# Mutating a nanobody against the toxin RelE

The target was the addiction module toxin RelE from Gammaproteobacteria, and the binder was a nanobody. All structures and binding effects described here were computed, not measured.

Target sequence: MLRIFETKYFYKWAEAHNIEDNSLVKAIDELCYGNTDGDLGGFLHKKRVARQGQGKSKGYRTIIALKIDEKAFFVYGFAKNDLGNIDTKTLKAFKQLAKDFMSMNNTQIELALSNKELFEVDNHGKK

Starting nanobody: QVQLVESGGGLVQPGRSLRLSCAASGYSISLNVMAWYRQAPGKQRELVASITFLRRTDYADSVKGRFTISRDNGKNTVYLQMNSLKPEDTAVYYCNVLGGNYWGQGTQVTVSS

Structure prediction before any mutation:
Amino acid sequence: MLRIFETKYFYKWAEAHNIEDNSLVKAIDELCYGNTDGDLGGFLHKKRVARQGQGKSKGYRTIIALKIDEKAFFVYGFAKNDLGNIDTKTLKAFKQLAKDFMSMNNTQIELALSNKELFEVDNHGKK
Amino acid sequence: QVQLVESGGGLVQPGRSLRLSCAASGYSISLNVMAWYRQAPGKQRELVASITFLRRTDYADSVKGRFTISRDNGKNTVYLQMNSLKPEDTAVYYCNVLGGNYWGQGTQVTVSS
């Protein structure tokens, strides 16, 4: 089962913008099926997330580090037009960050969750 | 509220060293990329060095081999060791989380004879 995480920065940003967990899960499901708003290379994807009660065209954009069938990290969020193209140096640094997240073992992840540096999104909407 | 306080700047002769510090409060630097930027008068702010939480680093070509970025997550602090300083390194130096929009006052570094 793919595990979904938010960084503390993203968690607070998502809270402030009323983004529900089910929207995050839906975005990851779509991304895993190849529906991306931008493959940025490495593990990084740009993906739109709908605001509660709104379509994706009026929603927010997110940066996601994804390793298929294993784990996903929501790292950064922004409103439409708040961030245009990510400059090359910033993208390189985000790719290095993604490598760090993909290098975390389970012990490191559980410690980060315990310390409230990561927040796990419930991906078990049981059928 | 987030605050980033830069310190350690000064006036030094070419070839000398300085160590800058950036203390963060109201924000944990764990699991983030921290970066040092600099801005000389009349120039755009440029990324000088970055460090991820597992300490992967990157440097601008102009400072590679002379500057070293490091971090101490326990002290919520980021450092920039600047060796072999040149007049072209003269600027106000700022730290930030990568992609952050909040900027402190910075710390002035002046390298001159």
């Amino acid at each position: 089962m793919l595990r979904i995480f938010e960084t503390k920065y993203f968690y607070k940003w998502a809270e402030a913008h009323n983004i529900e967990d089910n929207s995050l899960v839906k975005a990851i499901d779509e991304l895993c099926y190849g529906n991306t708003d931008g493959d940025l290379g490495g593990f990084l994807h740009k993906k739109r997330v709908a605001r509660q009660g709104q379509g994706k065209s009026k929603g927010y954009r997110t940066i996601i580090a994804l390793k298929i069938d294993e784990k996903a990290f929501f790292v950064y969020g922004f409103a439409k037009n708040d961030l245009g193209n990510i400059d090359t140096k910033t993208l390189k640094a985000f790719k290095q960050l993604a490598k760090d997240f993909m290098s975390m073992n389970n012990t490191q992840i559980e410690l980060a969750l315990s310390n409230k540096e990561l927040f796990e999104v419930d991906n078990h909407g049981k059928k | 509220q987030v605050q980033l306080v830069e310190s350690g700047g000064g006036l030094v002769q070419p070839g000398r060293s300085l160590r800058l510090s950036c203390a963060a409060s109201g924000y944990s630097i764990s699991l983030n990329v921290m970066a040092w930027y600099r801005q000389a008068p009349g120039k755009q702010r440029e990324l000088v060095a970055s460090i991820t939480f597992l300490r992967r680093t990157d440097y601008a070509d102009s400072v590679k081999g002379r500057f070293t970025i490091s971090r101490d997550n326990g002290k919520n602090t980021v450092y920039l060791q600047m060796n072999s300083l040149k007049p072209e390194d003269t600027a106000v130096y700022y730290c930030n989380v990568l992609g952050g929009n909040y900027w402190g006052q910075g710390t002035q570094v002046t390298v001159s004879s």

Numbering ran sequentially along each chain, not by an antibody scheme. The nanobody sat mainly on the target helix running from Lys89 to Ser103. Its CDR2 loop gathered around target Asp100, its CDR1 reached target Phe101, Glu117 and Leu118, and its CDR3 met target Tyr76, Thr90, Ala93 and Phe94. Each mutant was made from, and compared with, the best design so far, called the reference.

## 1. V33L+F53L+R56N

Binder Val33 touched target Leu97, binder Phe53 lay against target Leu97, Asp100, Phe101 and Met104, and binder Arg56 formed a salt bridge with target Asp100. Predicted binding was greatly reduced. No reliable complex emerged, and the loss could not be assigned to any one mutation.

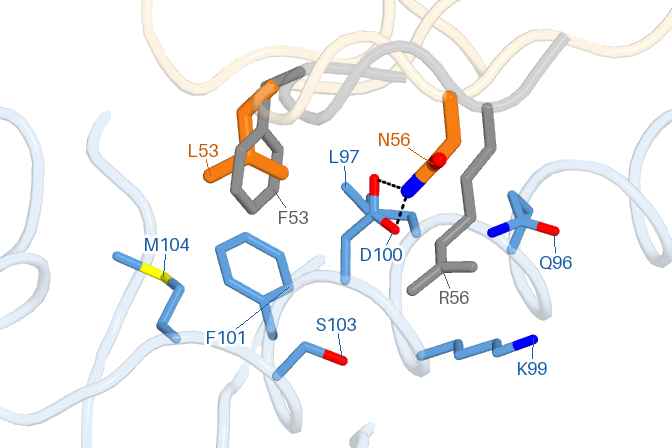
F53L and R56N are shown near target Leu97, Asp100 and Phe101, with old side chains gray, new ones orange and target residues blue. The close-ups each come from a single predicted structure, whose polar contacts are dashed; the text counts only contacts that most of the models share.

## 2. R56E

Besides pairing with target Asp100, binder Arg56 rested against target Gln96 and Lys99. Reversing its charge was predicted to weaken binding severely. The binding geometry became uncertain, but glutamate probably replaced an attraction to the aspartate with repulsion.

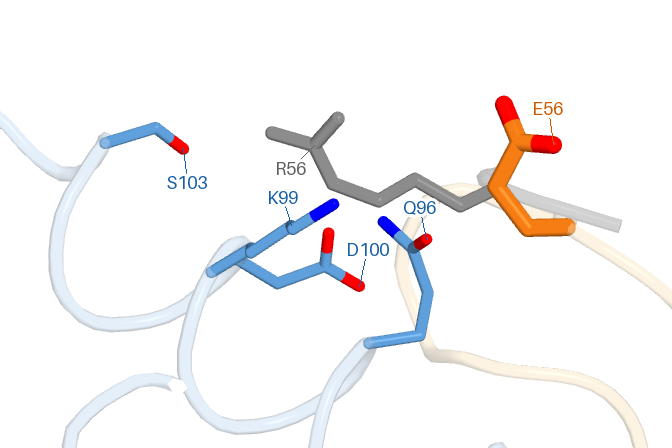
R56E is shown with target Gln96, Lys99, Asp100 and Ser103.

## 3. L54I+R56G

Binder Leu54 touched target Asp100 and hydrogen-bonded to it through the backbone, beside the salt bridge from binder Arg56. The pair was computed to be highly unfavorable, with no dependable placement of the nanobody. Glycine could not supply that salt bridge, although either mutation might have caused the loss.

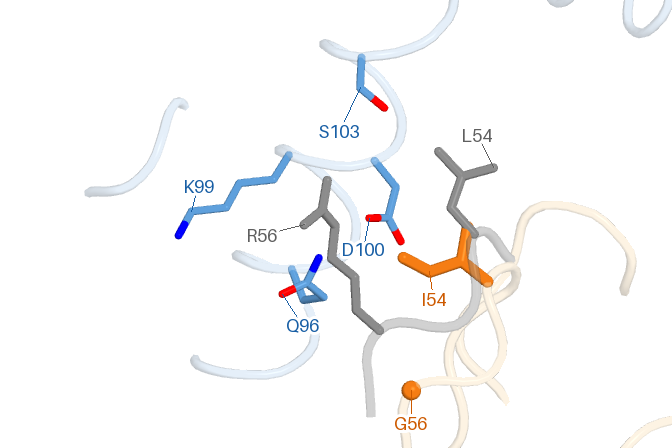
R56G and L54I appear near target Gln96, Lys99 and Asp100.

## 4. F53M

The ring of binder Phe53 occupied a hydrophobic patch formed by target Leu97, Phe101 and Met104, while its backbone hydrogen-bonded to target Asp100. Methionine sharply reduced predicted binding and left the interface unresolved. A flexible chain, though also hydrophobic, apparently could not replace a broad, rigid ring.

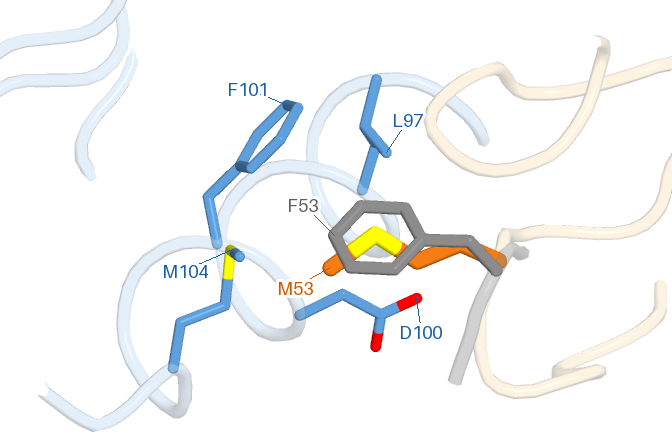
F53M is shown among target Leu97, Asp100, Phe101 and Met104.

## 5. S30E

Binder Ser30, in CDR1, only grazed target Glu117. Predicted binding was essentially unchanged, and the mutation was not kept. The new glutamate lay against Glu117, where any benefit of added contact may have been offset by the like charges.

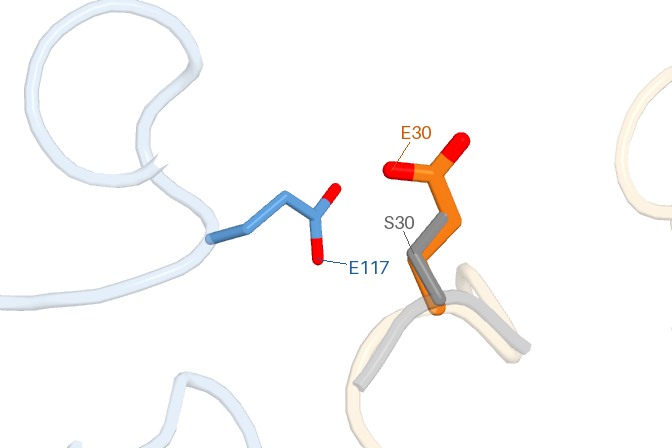
S30E is shown beside target Glu117.

## 6. L54P+R56S+L98G

Binder Leu54 and Arg56 both held target Asp100, while binder Leu98 in CDR3 covered target Thr90, Ala93 and Phe94. The combination was predicted to weaken binding greatly, and no trustworthy structure resulted. Proline lacked a backbone NH, serine a charge and glycine a side chain, so each could have removed an interaction.

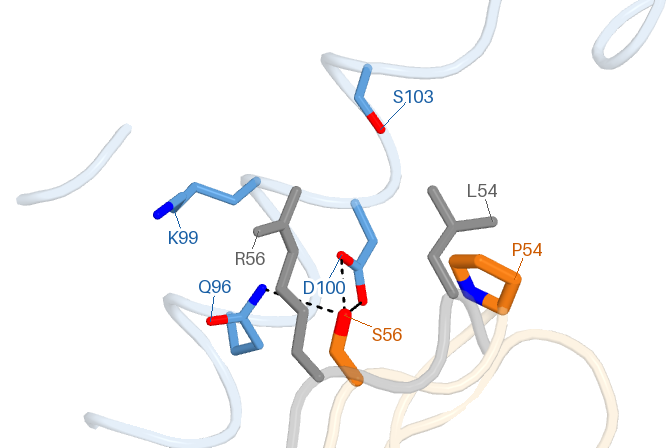
R56S and L54P appear with target Gln96, Lys99 and Asp100.

## 7. S30T

Binder Ser30 sat at the rim of the interface, just within reach of target Glu117. Threonine was computed to be about neutral, so serine stayed. The contact remained marginal, suggesting that this position contributed little.

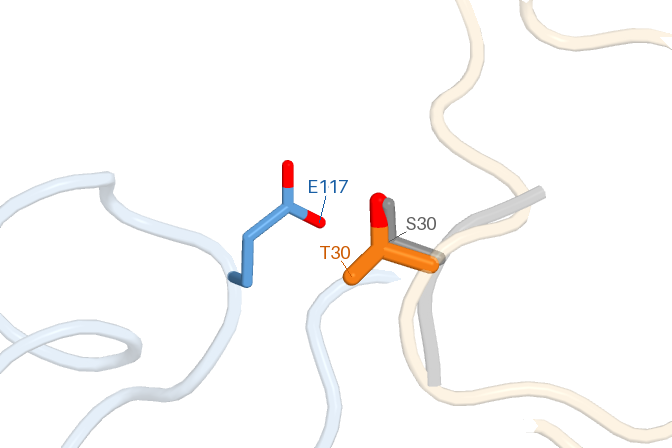
S30T is shown next to target Glu117.

## 8. L54I+D58F

Binder Leu54 contacted target Asp100, and binder Asp58 formed a salt bridge with target Lys92. Predicted binding was much reduced, and the nanobody's position was ill defined. Phenylalanine could not keep the charge pair, but its effect was inseparable from that of the isoleucine.

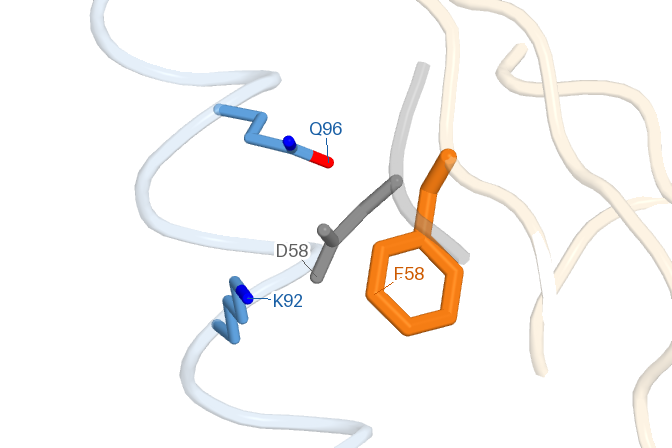
D58F is shown with target Lys92 and Gln96.

## 9. L54I

This mutant changed only binder Leu54, whose backbone hydrogen-bonded to target Asp100. The swap was computed to be strongly unfavorable and gave no reliable complex. Isoleucine's branch at the beta carbon may have crowded the backbone and disturbed that bond. This mutation alone could have accounted for the losses in mutants 3 and 8.

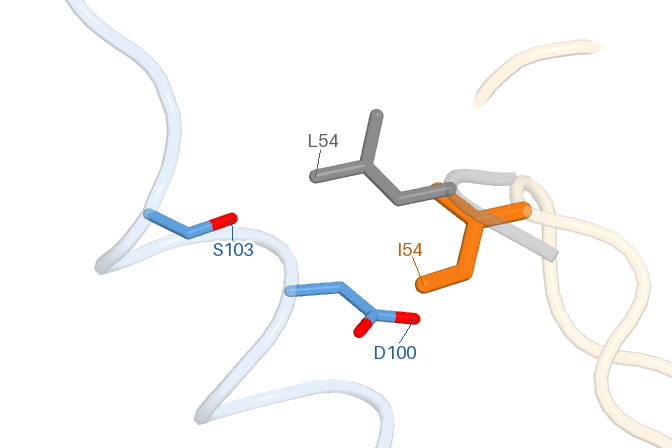
L54I appears beside target Asp100 and Ser103.

## 10. F53K+R56K+D58W

Binder Phe53 filled the patch around target Phe101, while binder Arg56 and Asp58 paired with target Asp100 and Lys92, respectively. Together the mutations were predicted to weaken binding drastically. New contacts could not be assigned, though placing a charged lysine in the hydrophobic patch was one plausible cause.

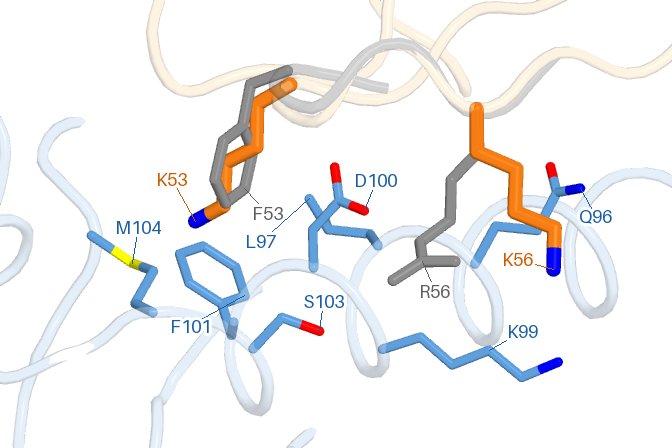
F53K and R56K are overlaid on the reference pose near target Leu97, Asp100 and Phe101.

## 11. Y27F+N32D

In CDR1, binder Tyr27 brushed target Tyr9, and binder Asn32 scarcely reached target Leu97. Predicted binding was improved, and the mutant became the reference.

Binder Phe27 and Asp32 both settled against target Tyr9, with Asp32 also hydrogen-bonding to it. Binder Tyr102 joined them, and binder Ser28 gained a backbone hydrogen bond to target Lys8, although binder Leu31 left target Phe101. Closer engagement around Tyr9 probably explained the gain, but neither mutation was tested alone.

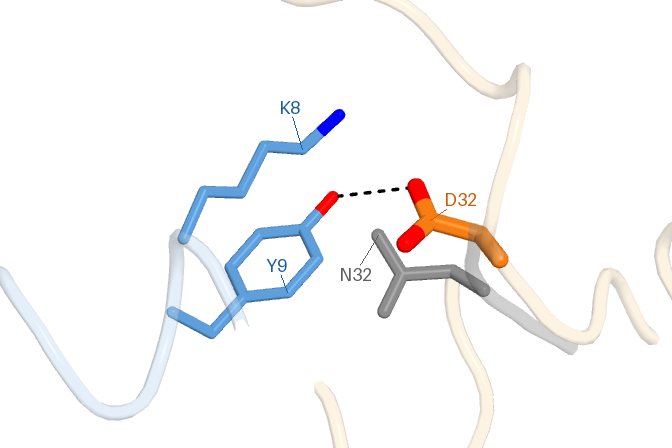
N32D is shown with target Lys8 and Tyr9.

## 12. T52L+L98M

Binder Thr52 touched target Gln96 and hydrogen-bonded to target Asp100, and binder Leu98 lay over target Thr90, Ala93 and Phe94. The pair was computed to be very unfavorable, leaving no credible binding geometry. Loss of the threonine hydroxyl was a likely contributor, though the methionine could also have mattered.

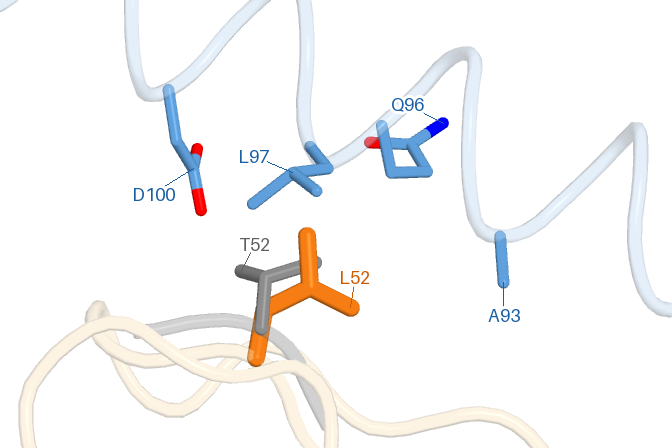
T52L appears among target Ala93, Gln96, Leu97 and Asp100.

## 13. D32G+R56S

Binder Asp32 hydrogen-bonded to target Tyr9, and binder Arg56 bridged to target Asp100. Replacing both reduced predicted binding steeply. The interface could not be modelled with confidence, but the loss was consistent with the other mutants that gave up the arginine.

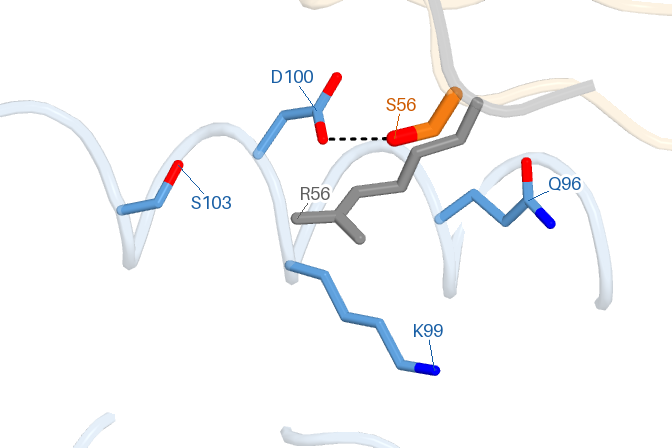
R56S is shown near target Gln96, Lys99, Asp100 and Ser103.

## 14. S50Y+Y59V+G99Y

Binder Ser50 made only glancing contact with target Ala93 and Gln96, binder Tyr59 had no persistent partner, and binder Gly99 made a backbone hydrogen bond to target Tyr76. The set was predicted to strengthen binding, and all three mutations entered the reference.

Binder Tyr50 now pressed against target Ala93 and Gln96, and binder Tyr99 against target Tyr76 and Phe94. Binder Val59 stayed out of steady contact, while binder Asp58 lost its packing against target Lys92 but kept the salt bridge. The new rings probably filled space that small residues had left open, although their separate contributions were unknown.

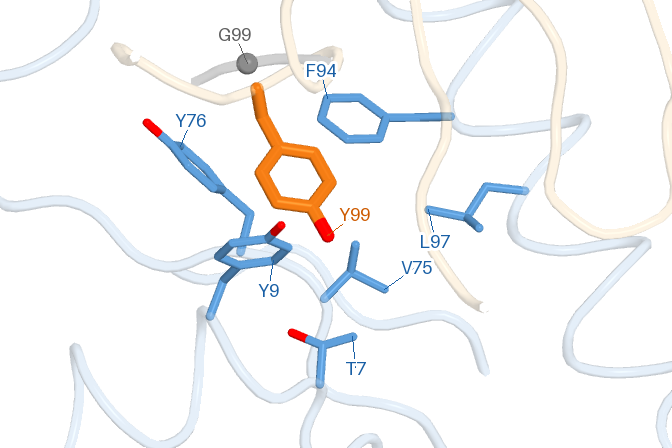
G99Y is shown among target Tyr9, Tyr76, Phe94 and Leu97.

## 15. T52N+V97N

Binder Thr52 hydrogen-bonded to target Asp100, and binder Val97 in CDR3 leaned on target Tyr9. With asparagine at both positions, predicted binding was heavily reduced and no clear pose was found. Asparagine may have lacked threonine's hydrogen-bonding geometry, been too polar to replace valine, or both.

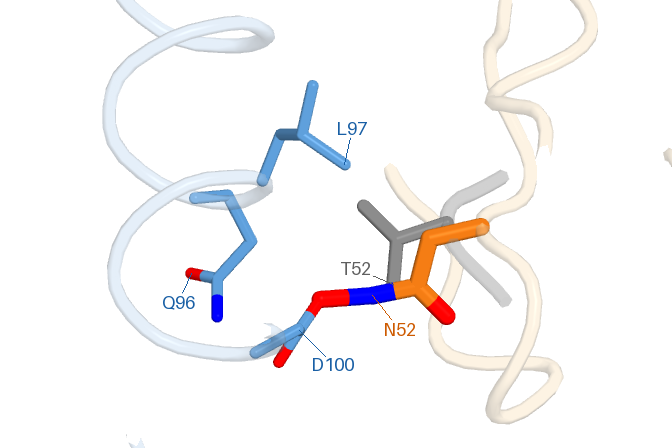
T52N appears with target Gln96, Leu97 and Asp100.

## 16. Y99L

Binder Tyr99 rested on target Tyr76 and Phe94. Leucine was computed to be favorable and was carried into the reference.

Binder Leu99 nestled among target Thr7, Tyr9, Val75, Phe94 and Leu97, suggesting that a compact aliphatic chain fitted this largely hydrophobic pocket better than tyrosine. Meanwhile, binder Asp32 lost a salt bridge to target Lys8 and its contacts with target Tyr9, so those interactions appeared dispensable in this setting.

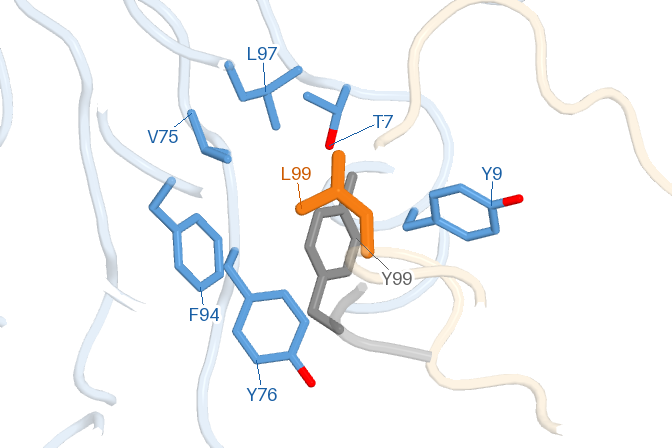
Y99L is shown among target Thr7, Tyr9, Val75, Tyr76, Phe94 and Leu97.

## 17. L54V+L98F+L99F

Binder Leu54 bonded through its backbone to target Asp100, binder Leu98 covered target Ala93 and Phe94, and binder Leu99 filled the pocket beside target Val75. The mutations were predicted to weaken binding greatly.

Binder Val54 still touched target Asp100, but both it and binder Phe53 lost their backbone hydrogen bonds there. Binder Phe98 met target Thr90 and Ala93, while binder Phe99 lay on target Ala93, Phe94 and Leu97, away from Thr7, Tyr9 and Val75. Renewed contacts from binder Asp32 and Val97 to target Tyr9 did not compensate. Valine's beta branching may have acted like isoleucine's, and the rings may have been too bulky.

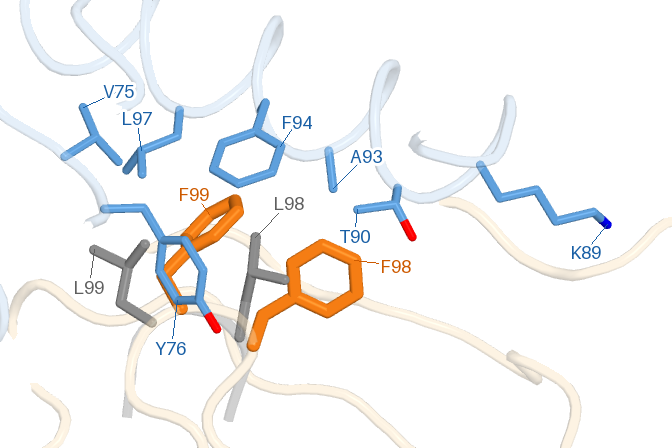
L99F and L98F appear near target Val75, Thr90, Ala93 and Phe94.

## 18. F53V

Binder Phe53 still spanned target Leu97, Asp100, Phe101 and Met104. Valine was computed to be strongly unfavorable. It kept the packing and backbone hydrogen bond at Asp100 but fell short of the hydrophobic residues, which probably explained the loss. Binder Arg56 also lost a hydrogen bond to target Ser103 and binder Leu99 left target Thr7, while binder Asp32 regained target Lys8 and Tyr9.

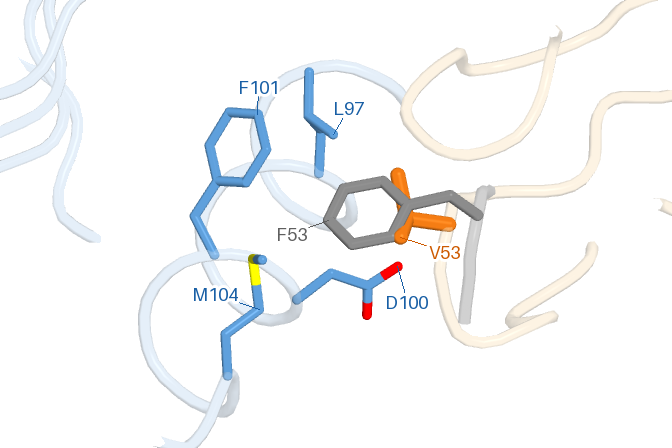
F53V is shown with target Leu97, Asp100, Phe101 and Met104.

## The final design and the target's preferences

The best design was mutant 16, carrying Y27F+N32D+S50Y+Y59V+G99L relative to the start. Its predicted binding was greatly improved over the starting nanobody, and its interface was modelled with confidence.

Final nanobody: QVQLVESGGGLVQPGRSLRLSCAASGFSISLDVMAWYRQAPGKQRELVAYITFLRRTDVADSVKGRFTISRDNGKNTVYLQMNSLKPEDTAVYYCNVLLGNYWGQGTQVTVSS

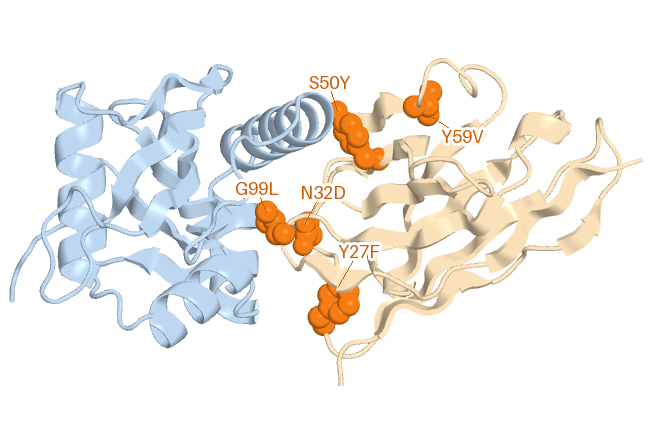
The final complex is shown with the target pale blue, the binder pale orange and side chains that differ from the start as orange spheres.

The predictions favored preserving the CDR2 arrangement around target Asp100: a hydroxyl from binder Thr52, backbone hydrogen bonds from binder Phe53 and Leu54, and a positive charge from binder Arg56. They also favored an aromatic ring at binder position 53 to cover target Leu97, Phe101 and Met104. The clearest things to avoid in the binder were methionine or valine at 53, beta branching at 54 and a negative charge at 56. Binder Thr52, Asp58, Val97 and Leu98 seemed worth keeping, though they were changed only in combinations.

Predicted gains came from outside that core. Leucine at binder position 99, in the pocket formed by target Tyr9, Val75, Phe94 and Leu97, had the most direct support. Binder Tyr50 against the target helix, and binder Phe27 and Asp32 near target Tyr9, were favored only within groups of mutations, and binder position 30 made little difference. Overall, the predictions favored a binder that left the polar network at target Asp100 intact and covered the hydrophobic surfaces nearby with side chains of matching shape.